# Fitting a nanobody to ribosomal protein uL23

How can a binder grip a surface where exposed hydrophobic side chains lie among charges and backbone groups that need polar partners? That was the problem posed by a helix, loop and strand on large ribosomal subunit protein uL23 from Candidatus Dojkabacteria. Every structure and binding outcome here was computed, and none was measured.

Target sequence: MVLIRPIITEKTLMLADKNNQFTFLVNSNAGKIEIAKAVTEKFNVSVLSVSVANTLGKRVRFGKARIEGQRETAKKAVVTLKKGDKISTFEIK

Starting nanobody: EVQLQASGGGLVQAGGSLRLSCAASRSIFSEYISGWYRQAPGKQRELVASILPGGSTYYPDSVKGRFAISRDNAENTVYLQMNSLKPEDTAVYYCNTFVGRGRQFWGQGTQVTVSS

Here is the predicted structure of the unmutated complex.
């Protein structure tokens, strides 16, 4: 699994609206090309570029105990799309 | 339908260089993800370079710093510059364009042989 989830905040929605930049939480093992292919396949869009950063490298969400918190790292990916392409999850009326 | 035509392979001594070309039958490289793959006998096909529609590139560690992918949109051509070649780079090289929805186009392979 390459794409974990969209990251939806006021800032990321503005980036999507103004800059065609769409932000995802991705598997830390995913490279830029794997991310680009996953976005292309899932949303049928043209990916111009991918920027990645490891944020909070070892952070995992802990509930009670460590039963499921073994995700070692995740990273943010900012995906720039061709003008006119959209991802509906980032569209707010 | 897109046809891809790869060329530029050959025999080269270790430490040498080769430049592969992949010509497309029409203008596509500014829209789709393109790349070069290689396959040696008995091994799985592996990616060695990719270029995104916006021009960003990616390389696995095994070739990073030695291989460079580039694109000439006016000529509908993608290139692979291979420097500091090693015998383990010997393989059939293929170019590819990924269009999404599980579809992609492959060129015919071109043999690269690196002698020690």
């Amino acid at each position: 699994m390459v794409l974990i989830r969209p990251i939806i905040t006021e800032k990321t929605l503005m980036l999507a609206d103004k800059n065609n930049q769409f932000t995802f939480l991705v598997n830390s093992n995913a490279g830029k090309i794997e991310i680009a292919k996953a976005v292309t396949e899932k949303f049928n869009v043209s990916v111009l570029s991918v920027s990645v950063a490891n944020t909070l490298g070892k952070r995992v969400r802990f509930g009670k105990a460590r039963i499921e918190g073994q995700r070692e790292t995740a990273k943010k990916a900012v995906v720039t799309l061709k003008k006119g392409d959209k991802i509906s999850t980032f569209e707010i009326k | 339908e897109v046809q891809l035509q790869a060329s530029g392979g050959g025999l080269v001594q270790a430490g040498g260089s080769l430049r592969l070309s992949c010509a497309a039958s029409r203008s596509i490289f500014s829209e789709y993800i393109s790349g070069w793959y290689r396959q040696a006998p008995g091994k799985q096909r592996e990616l060695v370079a990719s270029i995104l529609p916006g021009g960003s590139t990616y390389y696995p560690d095994s070739v990073k710093g030695r291989f460079a992918i580039s694109r000439d949109n006016a000529e509908n051509t993608v290139y692979l510059q291979m420097n500091s070649l090693k015998p383990e780079d010997t393989a059939v090289y293929y170019c590819n364009t990924f269009v999404g929805r599980g579809r992609q186009f492959w060129g015919q392979g071109t043999q690269v042989t690196v002698s020690s």

Numbering runs sequentially along each chain, without an antibody scheme. In the starting model, binder E31 in CDR1 paired with target K82, while binder I33 rested on target A36 and K37. CDR2 stretched from target I33 on the helix to the strand at L48 and S49, and CDR3 met target K37, T40 and E41. Each mutant was built on the running best and compared with it.

## 1. Positions 100 and 101

Changing G to R at position 100 and R to G at position 101 brought a predicted gain in complex formation, and both CDR3 mutations were kept.

Binder G100 had only grazed the target. R100 lay along target N44, V45 and S46, hydrogen-bonded to the N44 backbone and formed a salt bridge with target D85. Position 101 traded a backbone hydrogen bond to target E41 for bonds to T40 and N44. Arginine's reach and glycine's flexibility may have worked together.

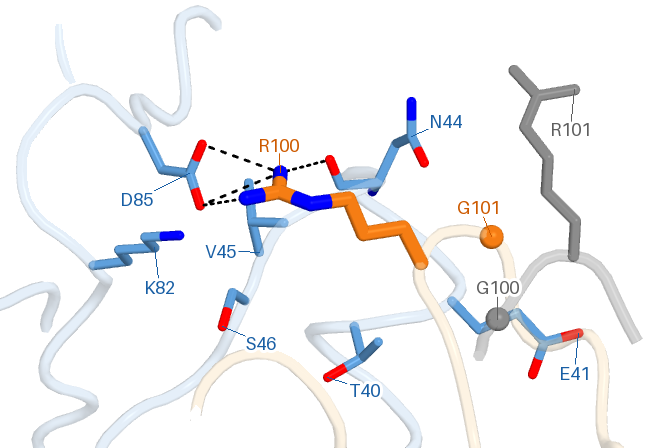
G to R at position 100 and R to G at position 101, with old side chains gray, new ones orange, and target residues including T40, N44 and D85 blue. Throughout, dashed lines are the polar contacts of just the one model drawn; the text counts only contacts that most of the models share.

## 2. Positions 31 and 101

Our calculations indicated that E to R at position 31 with G to V at position 101 strongly disfavored complex formation. No reliable pose emerged. Binder E31 had formed a salt bridge with target K82, which arginine would probably repel, and branched valine may have strained the hydrogen-bonded backbone at binder position 101.

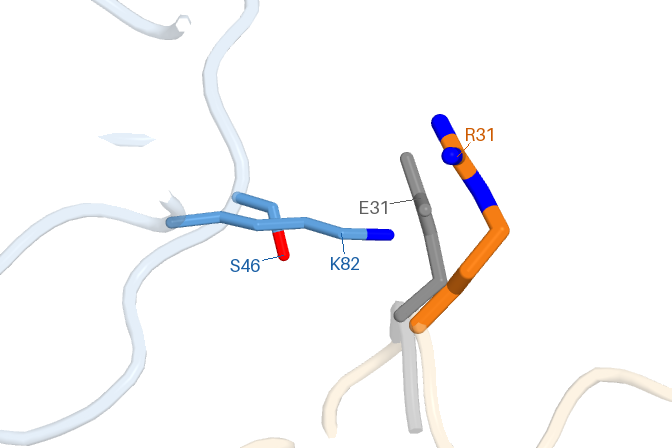
E to R at position 31, with target S46 and K82.

## 3. Positions 50 and 100

Computed scoring placed S to N at position 50 with R to N at position 100 below the running best. Binder N50 still touched target I33, but binder N100 reached only target N44. The salt bridge to target D85 disappeared, as did the bond from binder G101 to target T40, suggesting that short, neutral asparagine was a poor substitute for arginine.

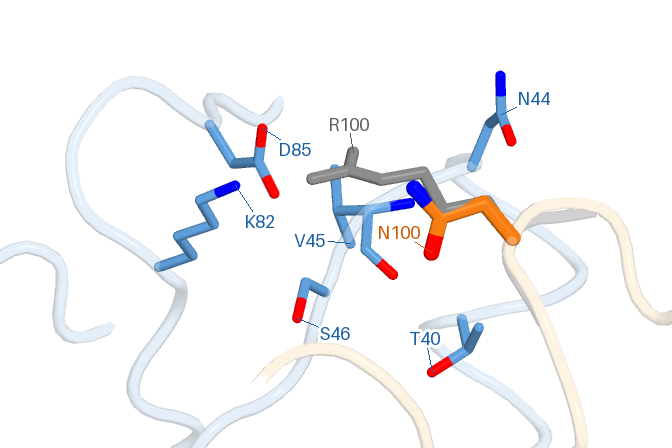
R to N at position 100, with target N44, V45, S46 and D85.

## 4. Positions 31 and 101

For E to R at position 31 with G to L at position 101, the predicted consequence was a large loss. The complex could not be modelled confidently. Leucine in place of valine offered no rescue, but because the charge reversal near target K82 was repeated, the two positions could not be judged separately.

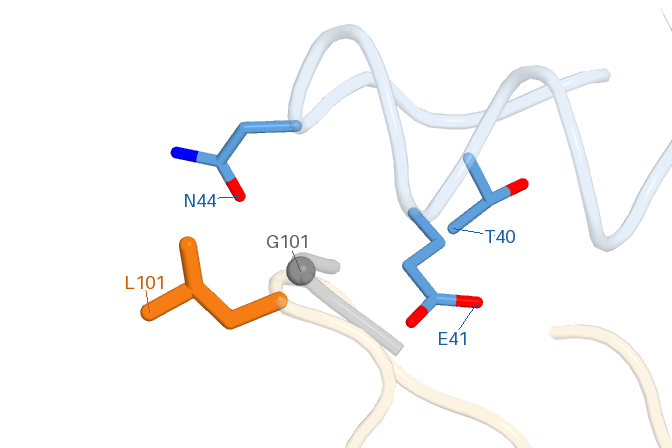
G to L at position 101, with target T40, E41 and N44.

## 5. Positions 50 and 101

The calculations indicated that S to M at position 50 with G to S at position 101 heavily disfavored binding. The pose was uncertain even with binder E31 intact. Serine may have disturbed the backbone bonds to target T40 and N44, or methionine may have crowded target I33.

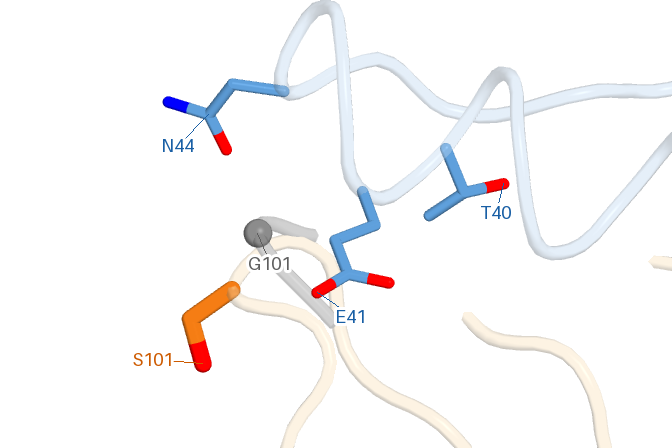
G to S at position 101, with target T40, E41 and N44.

## 6. Position 56

Scoring put S to D at position 56 above the running best in predicted binding, and the mutation was carried forward.

In CDR2, binder S56 had brushed target S49, and D56 came only loosely against target K32, S49 and V50. Binder L52 and Y58 shifted onto target I33, giving up other contacts. Attraction between the new carboxylate and target K32 plausibly helped, although this model showed no salt bridge between them.

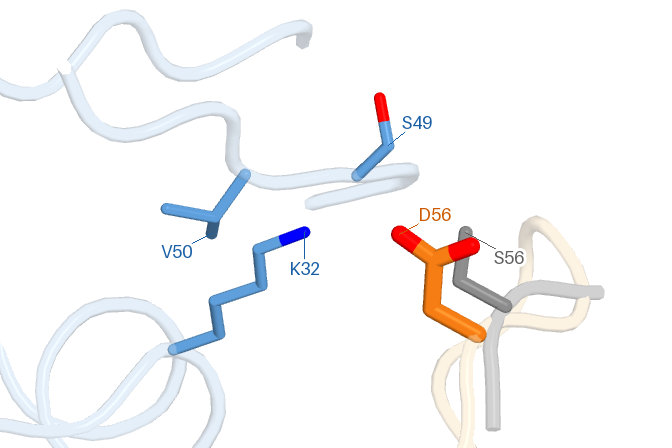
S to D at position 56, with target K32, S49 and V50.

## 7. Positions 54 and 58

Mutating G to Y at position 54 and Y to L at position 58 yielded a computed gain, making this the running best.

Binder Y54 preserved glycine's backbone hydrogen bond with target L48 and added packing against target L48 and S49. Binder L58 covered target I33 as tyrosine had, and binder Y32 gained contact with target S46. Fuller coverage of the strand could explain the gain, though neither mutation was tested alone.

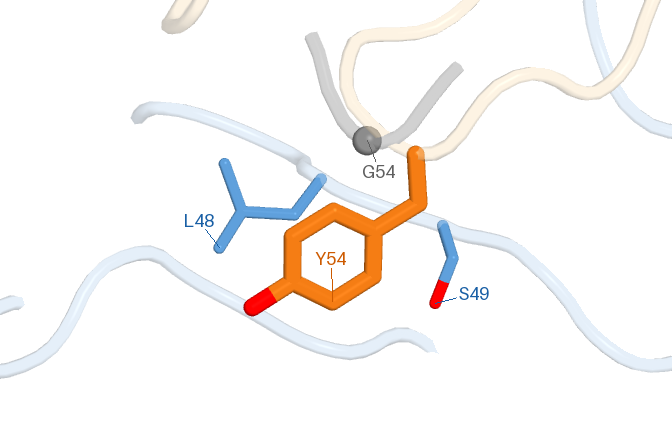
G to Y at position 54, with target L48 and S49.

## 8. Positions 52, 56 and 100

By our calculations, L to M at position 52, D to Y at position 56 and R to Y at position 100 together strongly disfavored the complex. No dependable pose was found. In the running best, binder D56 now formed a salt bridge with target K32, as binder R100 did with target D85. Tyrosine could replace neither charge, and methionine may also have unsettled packing on target I33 and A36.

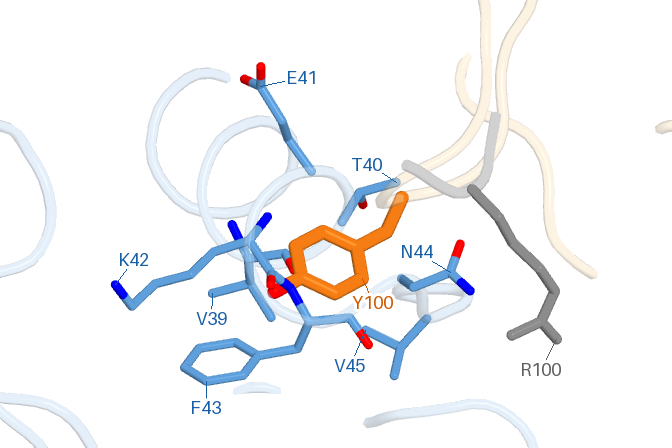
R to Y at position 100, overlaid on the earlier design's pose, with target V39 through V45.

## 9. Positions 52, 53 and 98

The predictions placed L to G at position 52, P to E at position 53 and F to L at position 98 far below the running best. The binder's placement was unresolved. Its L52 and F98 had rested on the target helix, and its P53 on target V47 and L48, so the mutant probably gave up both hydrophobic surface and loop rigidity.

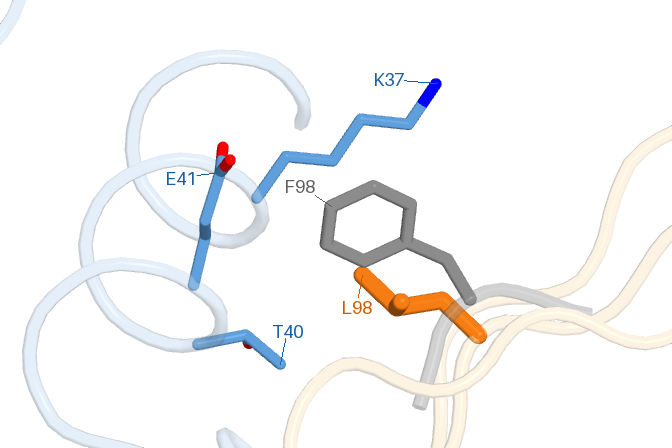
F to L at position 98, overlaid on the earlier design's pose, with target K37, T40 and E41.

## 10. Positions 32 and 54

Changing Y to H at position 32 and Y to S at position 54 made essentially no predicted difference, so the running best stayed. Binder H32 largely withdrew from target S46, while binder S54 retained the backbone bond with target L48 and contact with S49. A ring at position 54 therefore appeared dispensable.

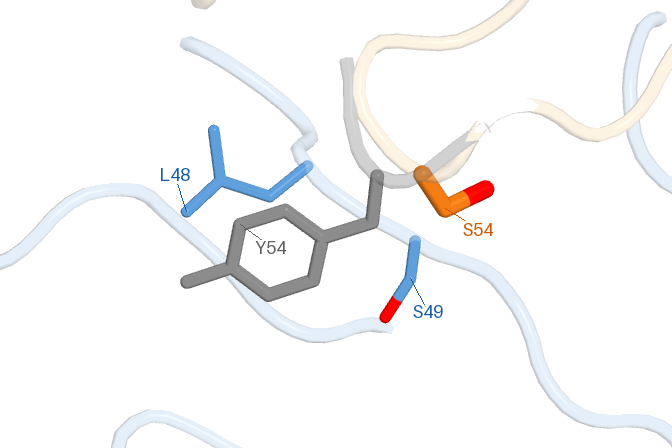
Y to S at position 54, with target L48 and S49.

## 11. Positions 32 and 54

Our calculations indicated that Y to K at position 32 with Y to W at position 54 sharply disfavored binding. Without a trustworthy pose, the cause remained open. Lysine added positive charge to a loop that approached target K82, and tryptophan may have been too bulky beside the target strand.

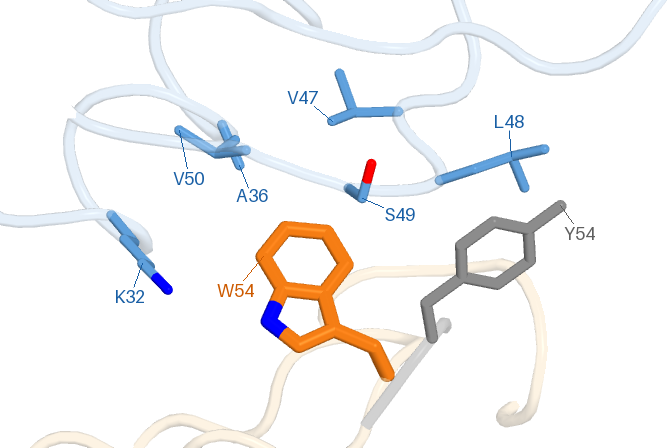
Y to W at position 54, with target V47, L48, S49 and V50.

## 12. Positions 32, 58 and 100

Computed scoring left Y to D at position 32, L to F at position 58 and R to P at position 100 far below the running best. No convincing complex emerged. Proline removed the partner for target D85 and would constrain the CDR3 backbone, a plausible cost, though the other mutations may have contributed.

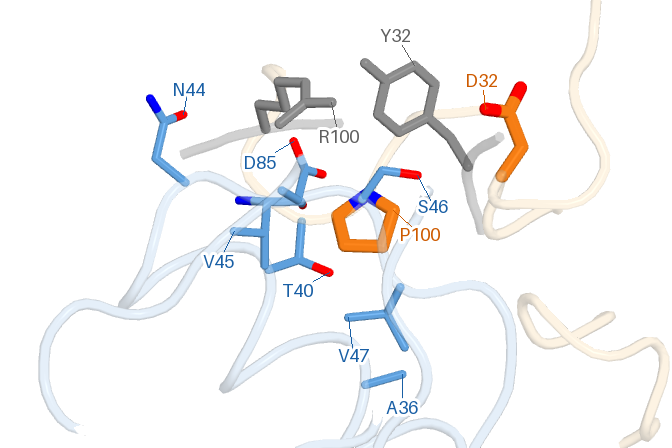
R to P at position 100 and Y to D at position 32, overlaid on the earlier design's pose, with target N44, S46 and D85.

## 13. Positions 98 and 99

The modelled consequence of F to V at position 98 with V to Y at position 99 was a large loss. Binder F98 had spanned target K37 and T40, whereas valine reached only K37. Binder Y99, like the valine before it, merely skimmed target T40. The phenyl ring probably supplied helix coverage that a neighboring ring could not restore.

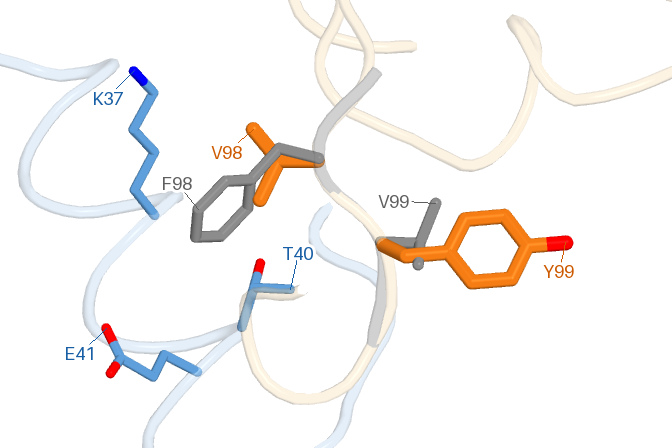
F to V at position 98 and V to Y at position 99, with target K37, T40 and E41.

## 14. Position 50

The calculations indicated that S to W at position 50 disfavored complex formation. Tryptophan kept contact with target I33 and added K37, but binder L52 lost its contact with target A36. The large ring may have displaced its neighbor, a reminder to look beyond the mutated residue.

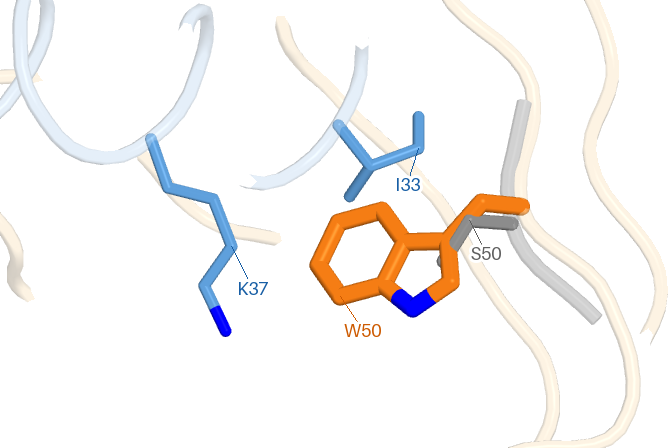
S to W at position 50, with target I33 and K37.

## 15. Positions 53, 54 and 56

In predicted binding, P to F at position 53, Y to H at position 54 and D to T at position 56 fell far below the running best. The pose could not be established. Threonine removed the charge facing target K32, and replacing proline may have reshaped the CDR2 turn beside target L48.

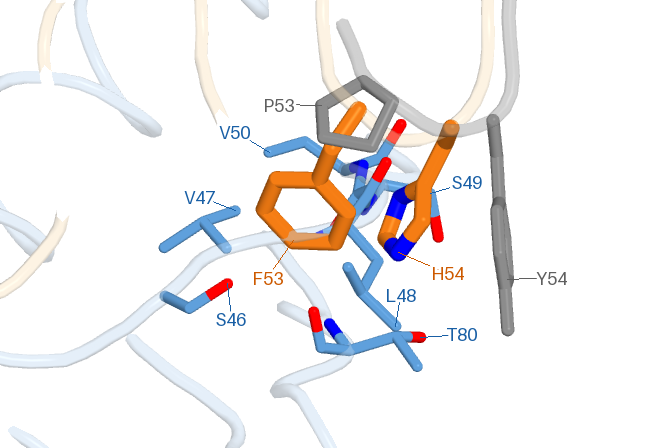
P to F at position 53 and Y to H at position 54, overlaid on the earlier design's pose, with target V47, L48 and S49.

## 16. Position 58

Mutating L to Q at position 58 produced no appreciable computed difference, and leucine stayed. Glutamine still lay against target I33 and added hydrogen bonds to target E34 and the backbone of target K32 and I33. Those bonds may only have repaid the cost of stripping water from the amide.

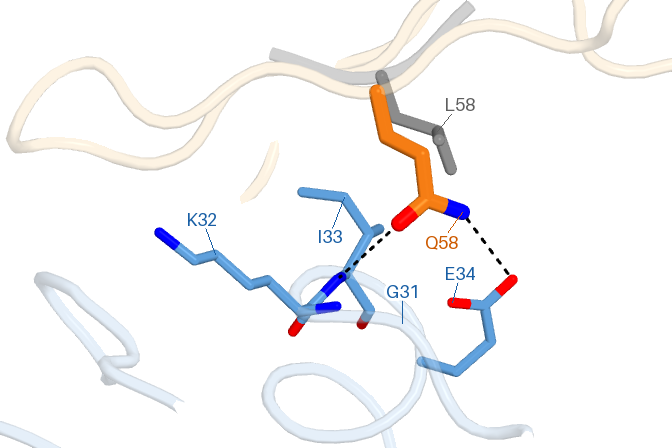
L to Q at position 58, with target G31, K32, I33 and E34.

## 17. Positions 32 and 101

Our calculations showed Y to K at position 32 with G to F at position 101 strongly disfavoring the complex. Binder F101 leaned on target N44 but lacked glycine's backbone bonds to target T40 and N44. Binder K32 scarcely reached target S46, and binder E31 lost its backbone bond there. The new packing apparently could not offset disruption in both loops.

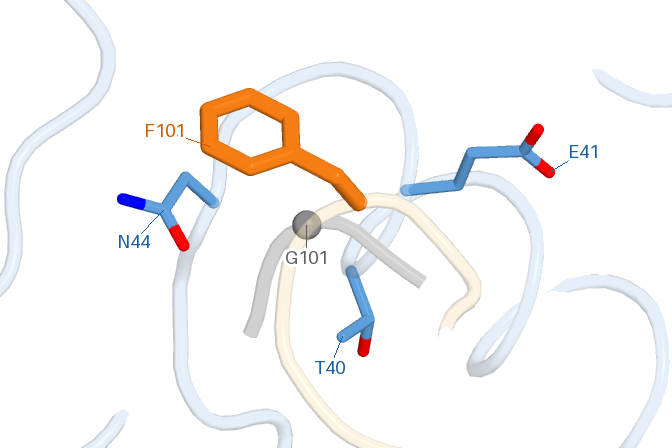
G to F at position 101, with target T40, E41 and N44.

## 18. Positions 33, 56 and 102

Computed scoring ranked I to Y at position 33, D to M at position 56 and G to K at position 102 far below the running best. The model offered no credible arrangement. Tyrosine may have overfilled the space against target A36 and K37, methionine forfeited the salt bridge to target K32, and lysine added bulk near target T40.

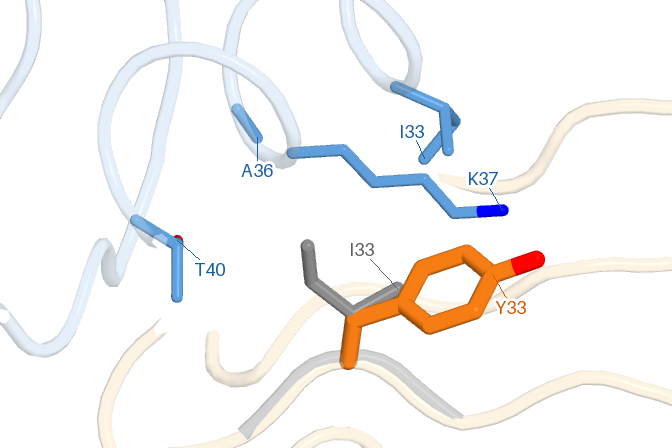
I to Y at binder position 33, overlaid on the earlier design's pose, with target I33, A36, K37 and T40.

## 19. Positions 33, 99 and 104

Together, I to L at position 33, V to T at position 99 and Q to N at position 104 gave a predicted gain, and all were kept.

Binder L33 lay against target I33 and K37, where isoleucine had met A36 and K37. Binder T99 still only grazed target T40, and position 104 had no consistent contact before or after. Leucine's different branching may have suited the helix, but the contacts did not clearly explain the gain.

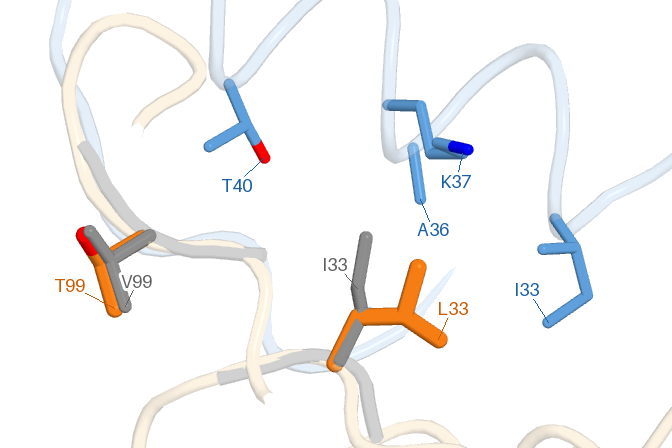
I to L at binder position 33 and V to T at position 99, with target I33, A36, K37 and T40.

## What this target wants from a binder

Mutant 19 was the overall best, combining the mutations of mutants 1, 6, 7 and 19. Its interface was confidently modelled, and its predicted binding ranked far above that of the starting nanobody.

Final sequence: EVQLQASGGGLVQAGGSLRLSCAASRSIFSEYLSGWYRQAPGKQRELVASILPYGDTLYPDSVKGRFAISRDNAENTVYLQMNSLKPEDTAVYYCNTFTRGGRNFWGQGTQVTVSS

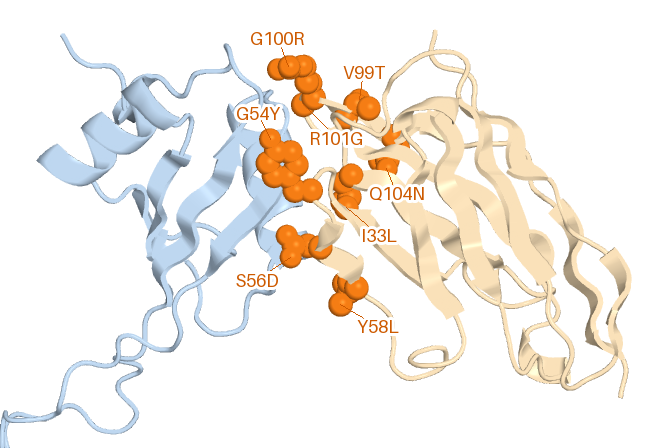
The whole final complex, with the target pale blue, the binder pale orange, and side chains that differ from the start as orange spheres.

The predictions favored hydrophobic coverage of the target helix, with binder L33, L52 and L58 around target I33, a small S50 beside them, and aromatic F98 across target K37 and T40. Complementary charges surrounded this patch: binder E31, D56 and R100 paired with target K82, K32 and D85, respectively. Backbone hydrogen bonds tied binder position 54, next to rigid P53, to target L48, and flexible binder G101 to target T40 and N44. Serine at binder position 54 and glutamine at 58 were tolerated.

The predictions argued against tryptophan at binder position 50, and against removing the paired charges, shrinking F98 or giving G101 a side chain. Only the tryptophan was tested alone, so the other cautions remain inferences from combined mutations.